Target, a bacterial tyrosine-type recombinase/integrase: MKALYGSPKKQNLRAITKEERFKELLLAIENYNGNIFTKVALQISPYLFLRSANIRNLEWSEIDFKNLKIIIPPNKMKGGEDFIIPLNKSVIKLFEFIKPFSFHNSKYVFPSDISKSKTMSENTLNQAIKRLGFGDEMVFHGFRTTASTLLYEFKNLHGQDSEVIELCLDHRERNNVKATYRLNDRKLLMQYWSDYIDKLKGII

Starting design, a 64-residue minibinder: SELEQQLRDLREFYGDQQESFRMYLRGNSGTPPIPEYIREWEKTLRDMRAKMRRLERAIARARQ

Predicted structure:
């Protein structure tokens, strides 16, 4: 019973952490036949492993295509500074793909399917994962767990330390200054992760 | 009502999507339209029309 444990979050721990099953999920997302904004949000999320709110509420003004980064403003973070997320080529292509659908219609990259002034719910993303057949083994938050687990497993391959991994996951709210200081290391780690996903999808 | 507001919002969004599609088809910067974009746009517009019809029916039922 949920009341006895005091937390509804135990179901939100489901994550795929085995490479072959993760590959199957990545390929299944490419065939998602629902709402285009939901599909692209799912396509981008494995690369960025951001919290649901950061993906769902992403605004076009927060994407710097010239300098290849997302800049999340302090009011969406608990820090006093912007949070910079480096972008790779595959993520840029996905933003460029969805841009004609929402850039001139909404401040949001991923507006809801009813209103350009609203975004989708976290349940929308979880229902999409369920519709793909992965509901018993993955929730949207699971992309963060997958990335954390595999990047720690691959430390000898990418050469980045635990601090860089944790900064990419934004696990220290008051470390936005340190995250900025380590930005070049974060760019290298994010590029490694992007290449890893692209290899699983057969793109490279 | 909330349903009526949702229908007004969706009609506006649908019109904006139609205009974006027309601009895409007309304003190609020297390249032909990409078939995958056309398919996704047509599906998006079709899904929006279906949702508008569902809202219209729900509003009609609620007026009894």
């Amino acid at each position: 019973m949920k009341a006895l444990y005091g937390s509804p979050k135990k179901q939100n721990l489901r994550a795929i952490t085995k490479e072959e099953r993760f590959k199957e999920l990545l390929l299944a997302i490419e065939n998602y036949n629902g709402n285009i904004f939901t599909k692209v949000a799912l396509q981008i999320s494995p690369y960025l492993f951001l919290r649901s709110a950061n993906i769902r509420n992403l605004e076009w003004s927060e994407i710097d295509f010239k300098n290849l980064k997302i800049i999340i403003p302090p009011n969406k973070m608990k820090g006093g500074e912007d949070f910079i997320i480096p972008l790779n080529k595959s993520v840029i292509k996905l933003f460029e793909f969805i841009k004609p659908f929402s850039f001139h219609n909404s401040k949001y990259v991923f507006p809801s399917d009813i209103s350009k002034s609203k975004t989708m719910s976290e349940n929308t993303l979880n229902q999409a994962i369920k519709r793909l057949g992965f509901g018993d083994e993955m929730v949207f938050h699971g992309f963060r767990t997958t990335a954390s687990t595999l990047l720690y497993e691959f430390k000898n391959l990418h050469g980045q330390d635990s601090e860089v991994i944790e900064l990419c996951l934004d696990h220290r709210e008051r470390n936005n200054v340190k995250a900025t200081y380590r930005l070049n290391d974060r760019k290298l780690l994010m590029q490694y992760w992007s290449d890893y996903i692209d290899k699983l999808k057969g793109i490279i | 009502s909330e349903l009526e507001q949702q229908l007004r919002d969706l009609r506006e969004f649908y019109g904006d999507q139609q205009e974006s599609f027309r601009m895409y088809l007309r304003g190609n910067s020297g390249t032909p339209p990409i078939p995958e974009y056309i398919r996704e746009w047509e599906k998006t517009l079709r899904d929006m029309r279906a949702k508008m019809r569902r809202l219209e029916r729900a509003i009609a039922r609620a007026r009894q």

The site has a largely nonpolar helical patch, formed by target Ile36, Phe37, Phe97, Pro100 and Phe101. Beside it lie target loops bearing Asn33, Gly34, Asn105 and the stretch from Pro111 to Lys116. Helix 1 of the binder mainly meets that stretch, while helix 2 covers much of the patch.

All structures and binding effects here come from computation, with nothing measured in the laboratory. Each trial makes a substitution in the parent, the best design up to that point.

## Trial 1: p.Phe13Val

The helix 1 substitution p.Phe13Val ranks far worse than the starting design. In the parent, binder Phe13 lies against target Phe37, Asn105, Pro111, Ser115 and Lys116, spanning patch and loops. The variant has no reliable bound model, plausibly because a short, branched valine cannot fill the space of the ring. Phe13 stays.

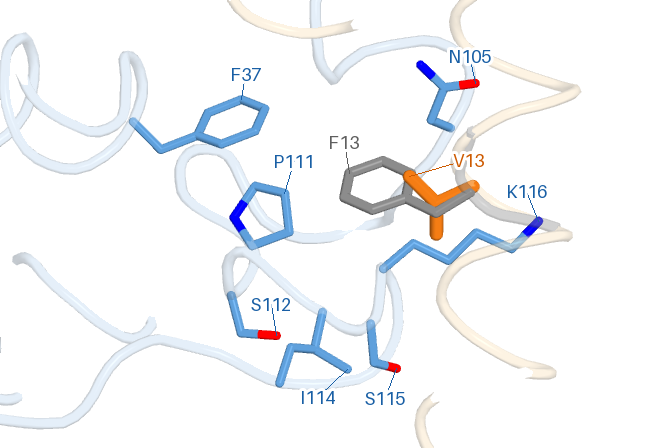
Binder p.Phe13Val is overlaid on the parent's pose near target Phe37, Pro111 and Lys116, with the old side chain gray, the new one orange and target residues blue. In every panel, a dashed line is a polar contact in that particular model; some don't hold up in repeat predictions, and the text doesn't count them.

## Trial 2: p.Glu40Asp

Computed binding goes down sharply with p.Glu40Asp in helix 2, and the parent is kept. Binder Glu40 rests on target Ile36, whereas the variant cannot be placed with confidence. Aspartate has the same charge but is a methylene shorter, which suggests that reach matters. Its lower helix propensity may also contribute.

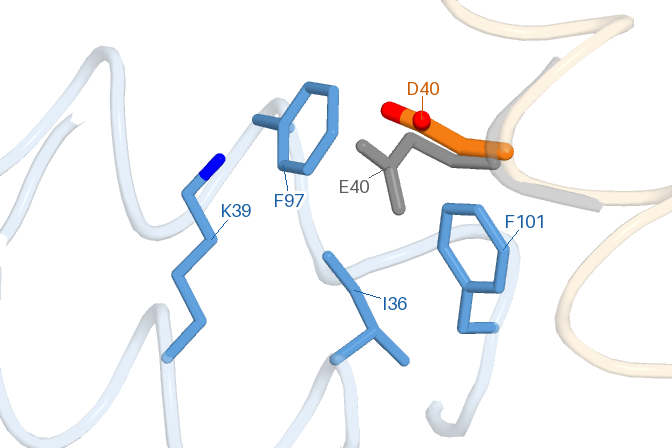
Binder p.Glu40Asp is overlaid on the parent's pose beside target Ile36, Lys39, Phe97 and Phe101.

## Trial 3: p.Tyr37Phe

With p.Tyr37Phe, also in helix 2, the design is a much poorer predicted binder and is set aside. Binder Tyr37 contacts target Phe97 in the parent. Although only a hydroxyl is removed, no convincing complex emerges. That hydroxyl has no identified hydrogen bond to the target, so the contacts leave the result unexplained.

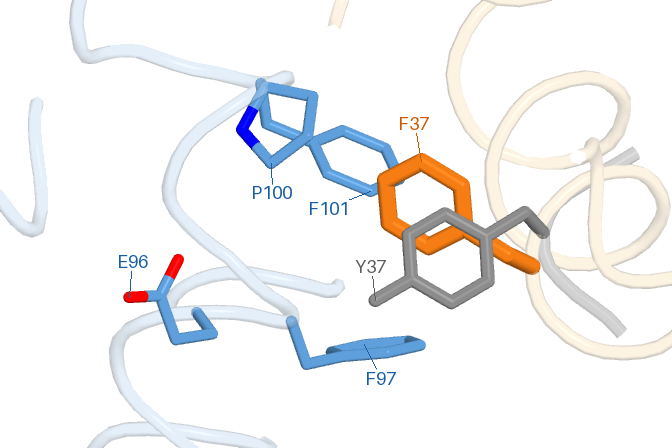
Binder p.Tyr37Phe is shown with target Glu96, Phe97, Pro100 and Phe101.

## Trial 4: p.Gln17Lys

The predicted effect of p.Gln17Lys in helix 1 is strongly negative. Binder Gln17 forms a hydrogen bond to the backbone of target Phe101, and with lysine the binding arrangement becomes uncertain. A longer, charged side chain may be hard to accommodate beside the nonpolar patch. Glutamine is retained.

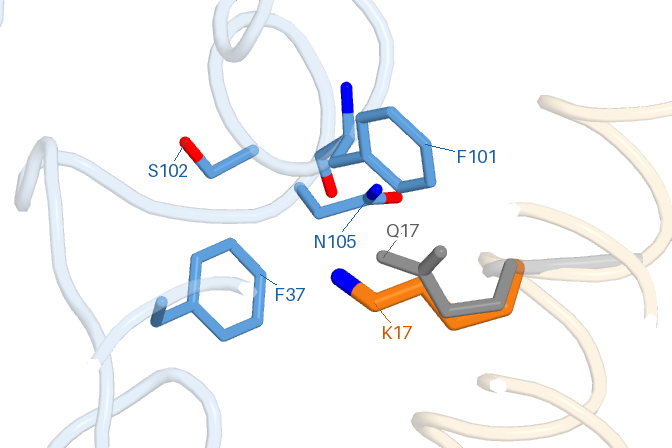
Binder p.Gln17Lys is superimposed on the parent's pose among target Phe37, Phe101, Ser102 and Asn105.

## Trial 5: p.Trp41Phe

In helix 2, p.Trp41Phe is predicted to strengthen binding, and the variant becomes the parent. Phenylalanine touches target Pro100 and Phe101, as tryptophan does. Elsewhere, binder Met23 now reaches target His104, and binder Tyr24 meets target Pro100. The smaller ring may let helix 1 settle closer while keeping the patch covered.

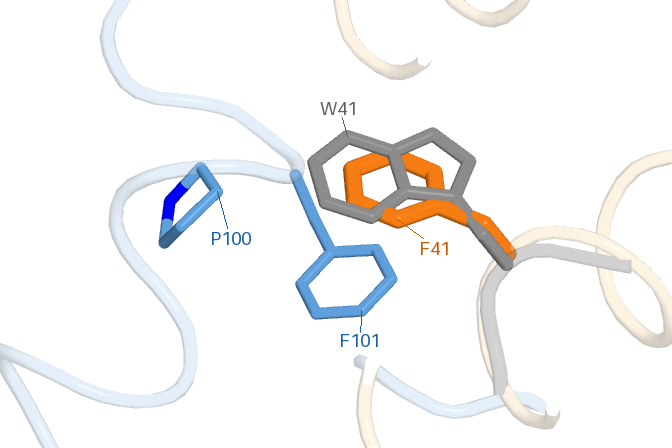
Binder p.Trp41Phe is shown against target Pro100 and Phe101.

## Trial 6: p.Phe13Leu

Against the new parent, p.Phe13Leu ranks far worse and is dropped. Binder Phe13 here nestles among target Phe37, Pro111, Ser115 and Lys116, but the leucine variant finds no dependable placement. Hydrophobicity alone seems insufficient, since leucine offers that without the flat face of a ring.

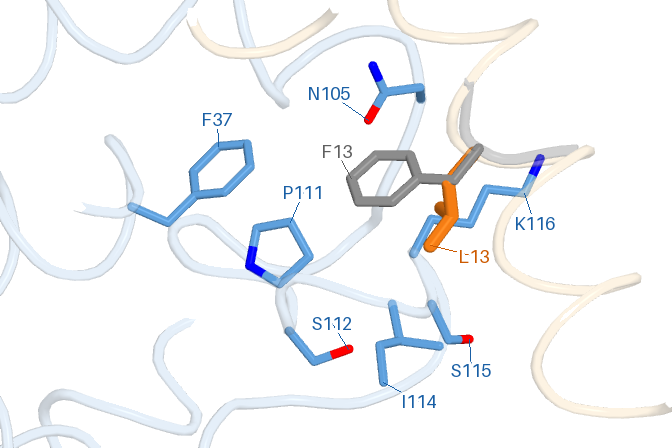
Binder p.Phe13Leu is overlaid on the parent's pose near target Phe37, Pro111, Ser115 and Lys116.

## Trial 7: p.Phe13Tyr

The substitution p.Phe13Tyr is predicted to weaken binding greatly. The parent's ring contacts with target Phe37, Pro111, Ser115 and Lys116 give way to an uncertain complex. Tyrosine's hydroxyl may crowd the site or be buried without a partner. Together with valine and leucine, this points to a close fit around binder Phe13, which is kept.

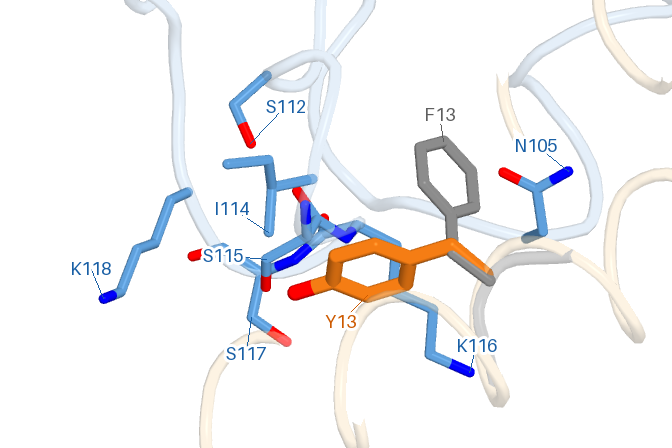
Binder p.Phe13Tyr is superimposed on the parent's pose near target Asn105, Ser112 and Ile114 through Lys118.

## Trial 8: p.Asp16Ala

Computed binding goes up markedly with p.Asp16Ala in helix 1, which is carried forward. Binder Asp16 touches target Asn105 and forms a salt bridge with target Lys116. Alanine gives up the charge pair but lies against both residues. A salt bridge does not always repay the cost of stripping water from a carboxylate, and alanine also favors a helix, so either effect could underlie the gain.

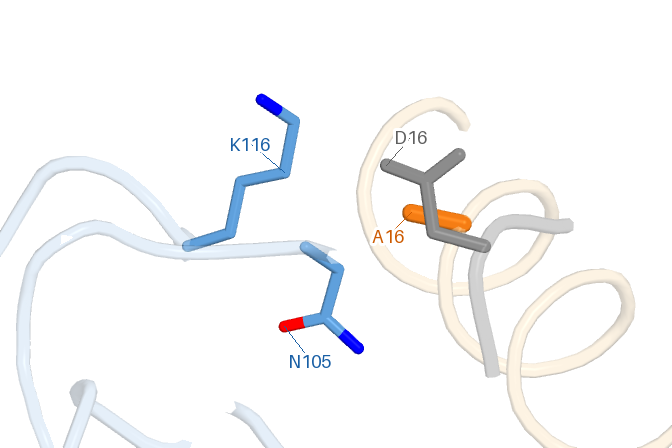
Binder p.Asp16Ala is shown beside target Asn105 and Lys116.

## Trial 9: p.Lys43Thr

A much poorer predicted binder results from p.Lys43Thr in helix 2. Binder Lys43 hydrogen bonds to the backbone of target Asn33 and Gly34, while threonine makes no lasting contact. Binder Glu36 also parts from target Phe97. Threonine is probably too short to reach the loop, and the lysine stays.

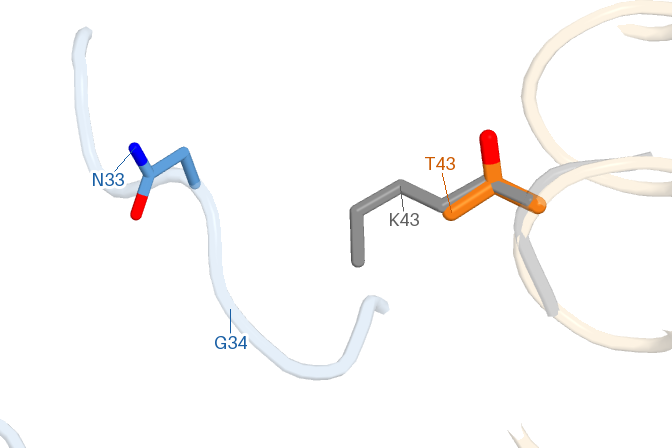
Binder p.Lys43Thr is shown with target Asn33 and Gly34.

## Trial 10: p.Asn28Glu

The variant p.Asn28Glu ranks about level with the parent and is not adopted. Position 28 lies in the binder's loop, where neither side chain consistently engages the target. Neighboring binder Ser29 picks up a contact with target Pro100, without evident benefit.

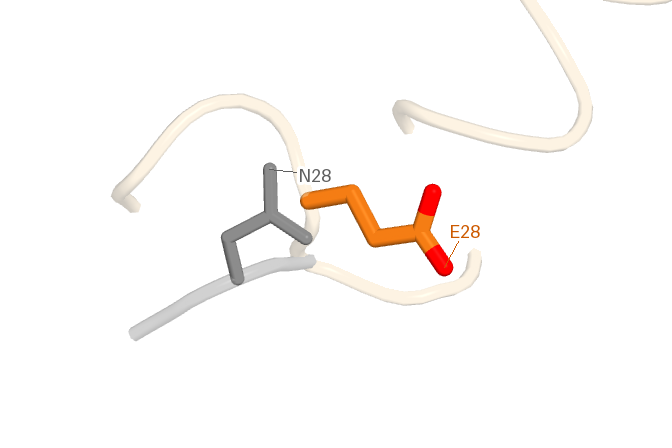
Binder p.Asn28Glu is shown with no target residue near enough to draw.

## Trial 11: p.Glu40Tyr

The predicted effect of p.Glu40Tyr is roughly neutral, so the parent stands. Binder Glu40 by now touches target Ile36 and Phe101. Tyrosine keeps these contacts, adds target Phe97 and hydrogen bonds to target Lys39. However, binder Glu36 loses target Phe97, and binder Lys43 loses its bond to target Gly34, so gains and losses may cancel. Set beside aspartate, tyrosine suggests that reach matters more here than negative charge.

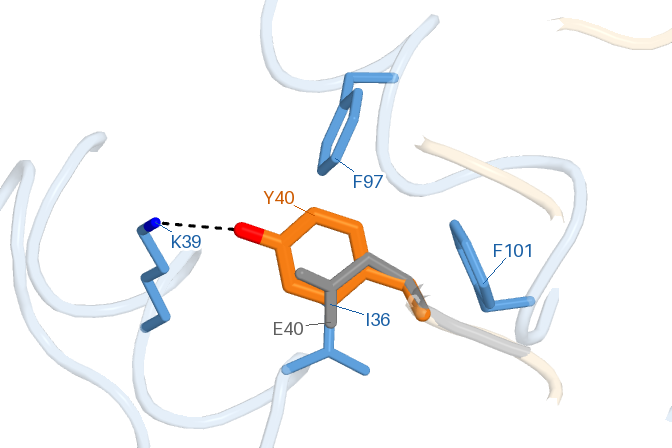
Binder p.Glu40Tyr is shown among target Ile36, Lys39, Phe97 and Phe101.

## Trial 12: p.Lys51Ser

With p.Lys51Ser in helix 2, computed binding goes down. Binder Lys51 forms a salt bridge with target Asp113 and leans on target Ile114. Serine sustains neither interaction, and binder Asp9 also loses touch with target Ser115. Lysine's length and charge both appear useful along this loop, and it is retained.

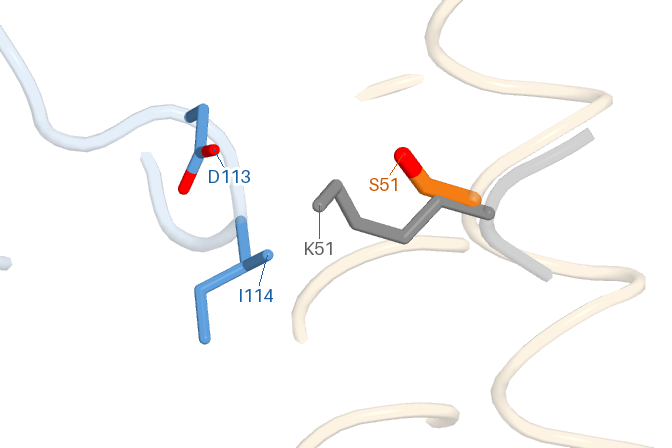
Binder p.Lys51Ser is shown beside target Asp113 and Ile114.

## Trial 13: p.Leu10Asn

The helix 1 substitution p.Leu10Asn ranks worse and is discarded. Binder Leu10 sits against target Ile114, and their backbones share a hydrogen bond. Asparagine preserves both interactions and adds a hydrogen bond to the Ile114 backbone. The added bond apparently cannot make up for placing a polar amide against a nonpolar side chain.

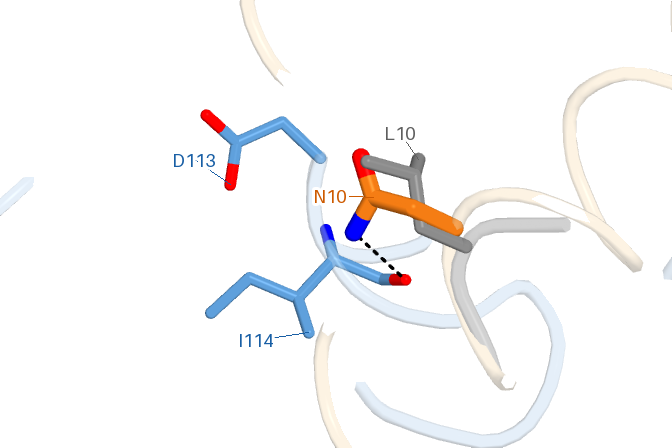
Binder p.Leu10Asn is shown with target Asp113 and Ile114.

## Trial 14: p.Tyr37Ala

The variant p.Tyr37Ala is a better predicted binder and becomes the parent. Binder Tyr37 at this stage touches target Phe97, Pro100 and Phe101, and alanine keeps the phenylalanine contacts. In the binder's loop, Ser29 gains target Pro100 and Ile34 gains target Phe97, while binder Gln17 loses its bond to the target Phe101 backbone.

Removing the ring may make room for the loop to approach, as phenylalanine would not. The two substitutions are made in different parents, however, which limits the comparison.

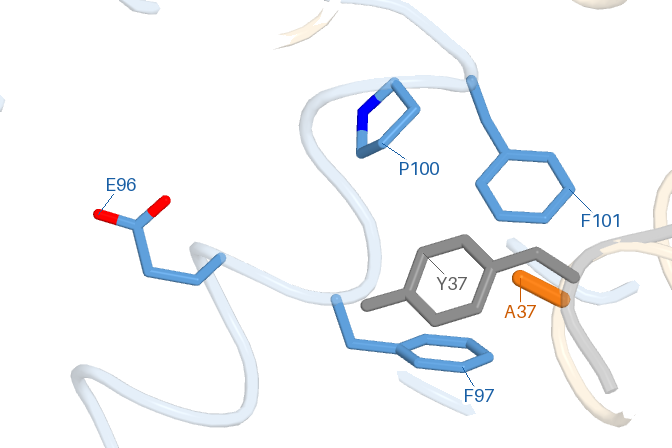
Binder p.Tyr37Ala is shown with target Glu96, Phe97, Pro100 and Phe101.

## Trial 15: p.Ser29Gly

Computed binding is essentially unchanged by p.Ser29Gly in the binder's loop, and the parent is kept. Serine touches target Pro100, whereas glycine has no persistent partner on the target. That contact therefore seems to contribute little, in agreement with trial 10.

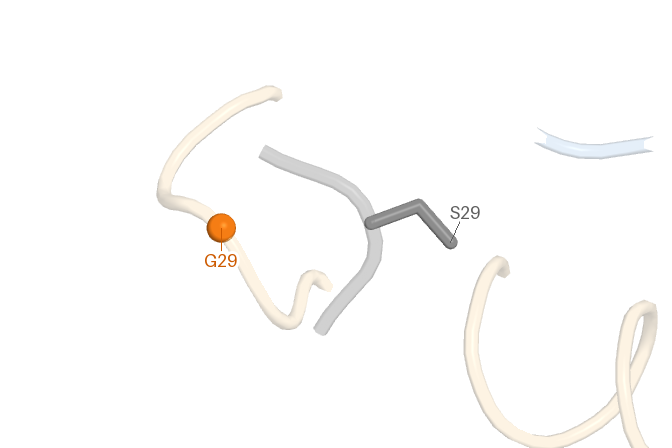
Binder p.Ser29Gly is shown with the parent overlaid on the variant's pose and no target residue close enough to draw.

## Trial 16: p.Tyr24Lys

In helix 1, p.Tyr24Lys is predicted to weaken binding severely and is not kept. Binder Tyr24 lies against target Pro100, and the lysine variant yields no trustworthy bound arrangement. Aromatic rings pair well with proline, and a flexible, charged chain is probably a poor replacement.

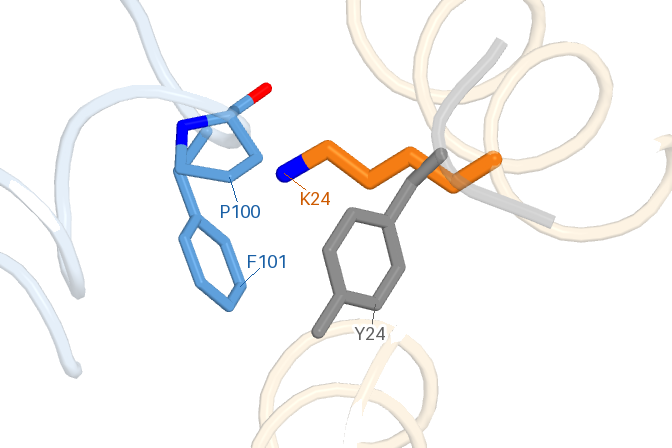
Binder p.Tyr24Lys is overlaid on the parent's pose near target Pro100 and Phe101.

## The resulting design

The best design carries p.Asp16Ala/p.Tyr37Ala/p.Trp41Phe. It ranks far better than the start, and its interface is predicted with confidence.

Final sequence: SELEQQLRDLREFYGAQQESFRMYLRGNSGTPPIPEAIREFEKTLRDMRAKMRRLERAIARARQ

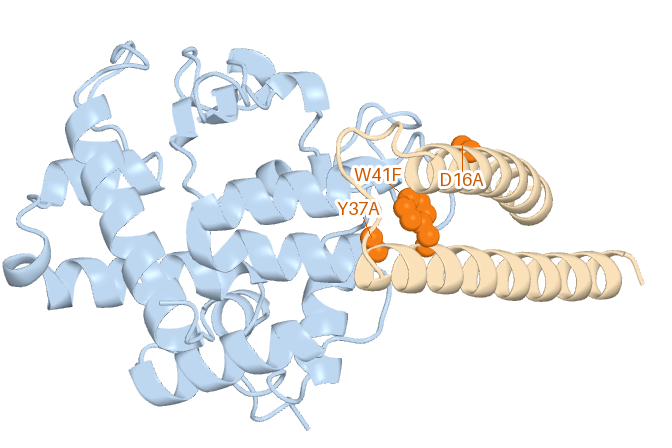
The whole final complex is shown with the target pale blue, the binder pale orange and the side chains that differ from the start as orange spheres.

On binder helix 1, the predictions favor phenylalanine at 13 between target Phe37 and the loop, nonpolar leucine at 10 against target Ile114, and tyrosine at 24 on target Pro100. They also prefer glutamine to lysine at 17, which in the final design hydrogen bonds to target Asn105. On helix 2, they favor reach: glutamate or tyrosine at 40, lysine at 43 for the backbone of target Asn33 and Gly34, and lysine at 51 for target Asp113.

Smaller side chains are preferred elsewhere in the binder, with alanine at 16 beside target Asn105, and alanine at 37 and phenylalanine at 41 over the nonpolar patch. Loop positions 28 and 29 tolerate the substitutions tried. The changes to avoid, according to the predictions, are valine, leucine or tyrosine at 13, asparagine at 10, lysine at 17 or 24, phenylalanine at 37, and shortened side chains at 40, 43 or 51.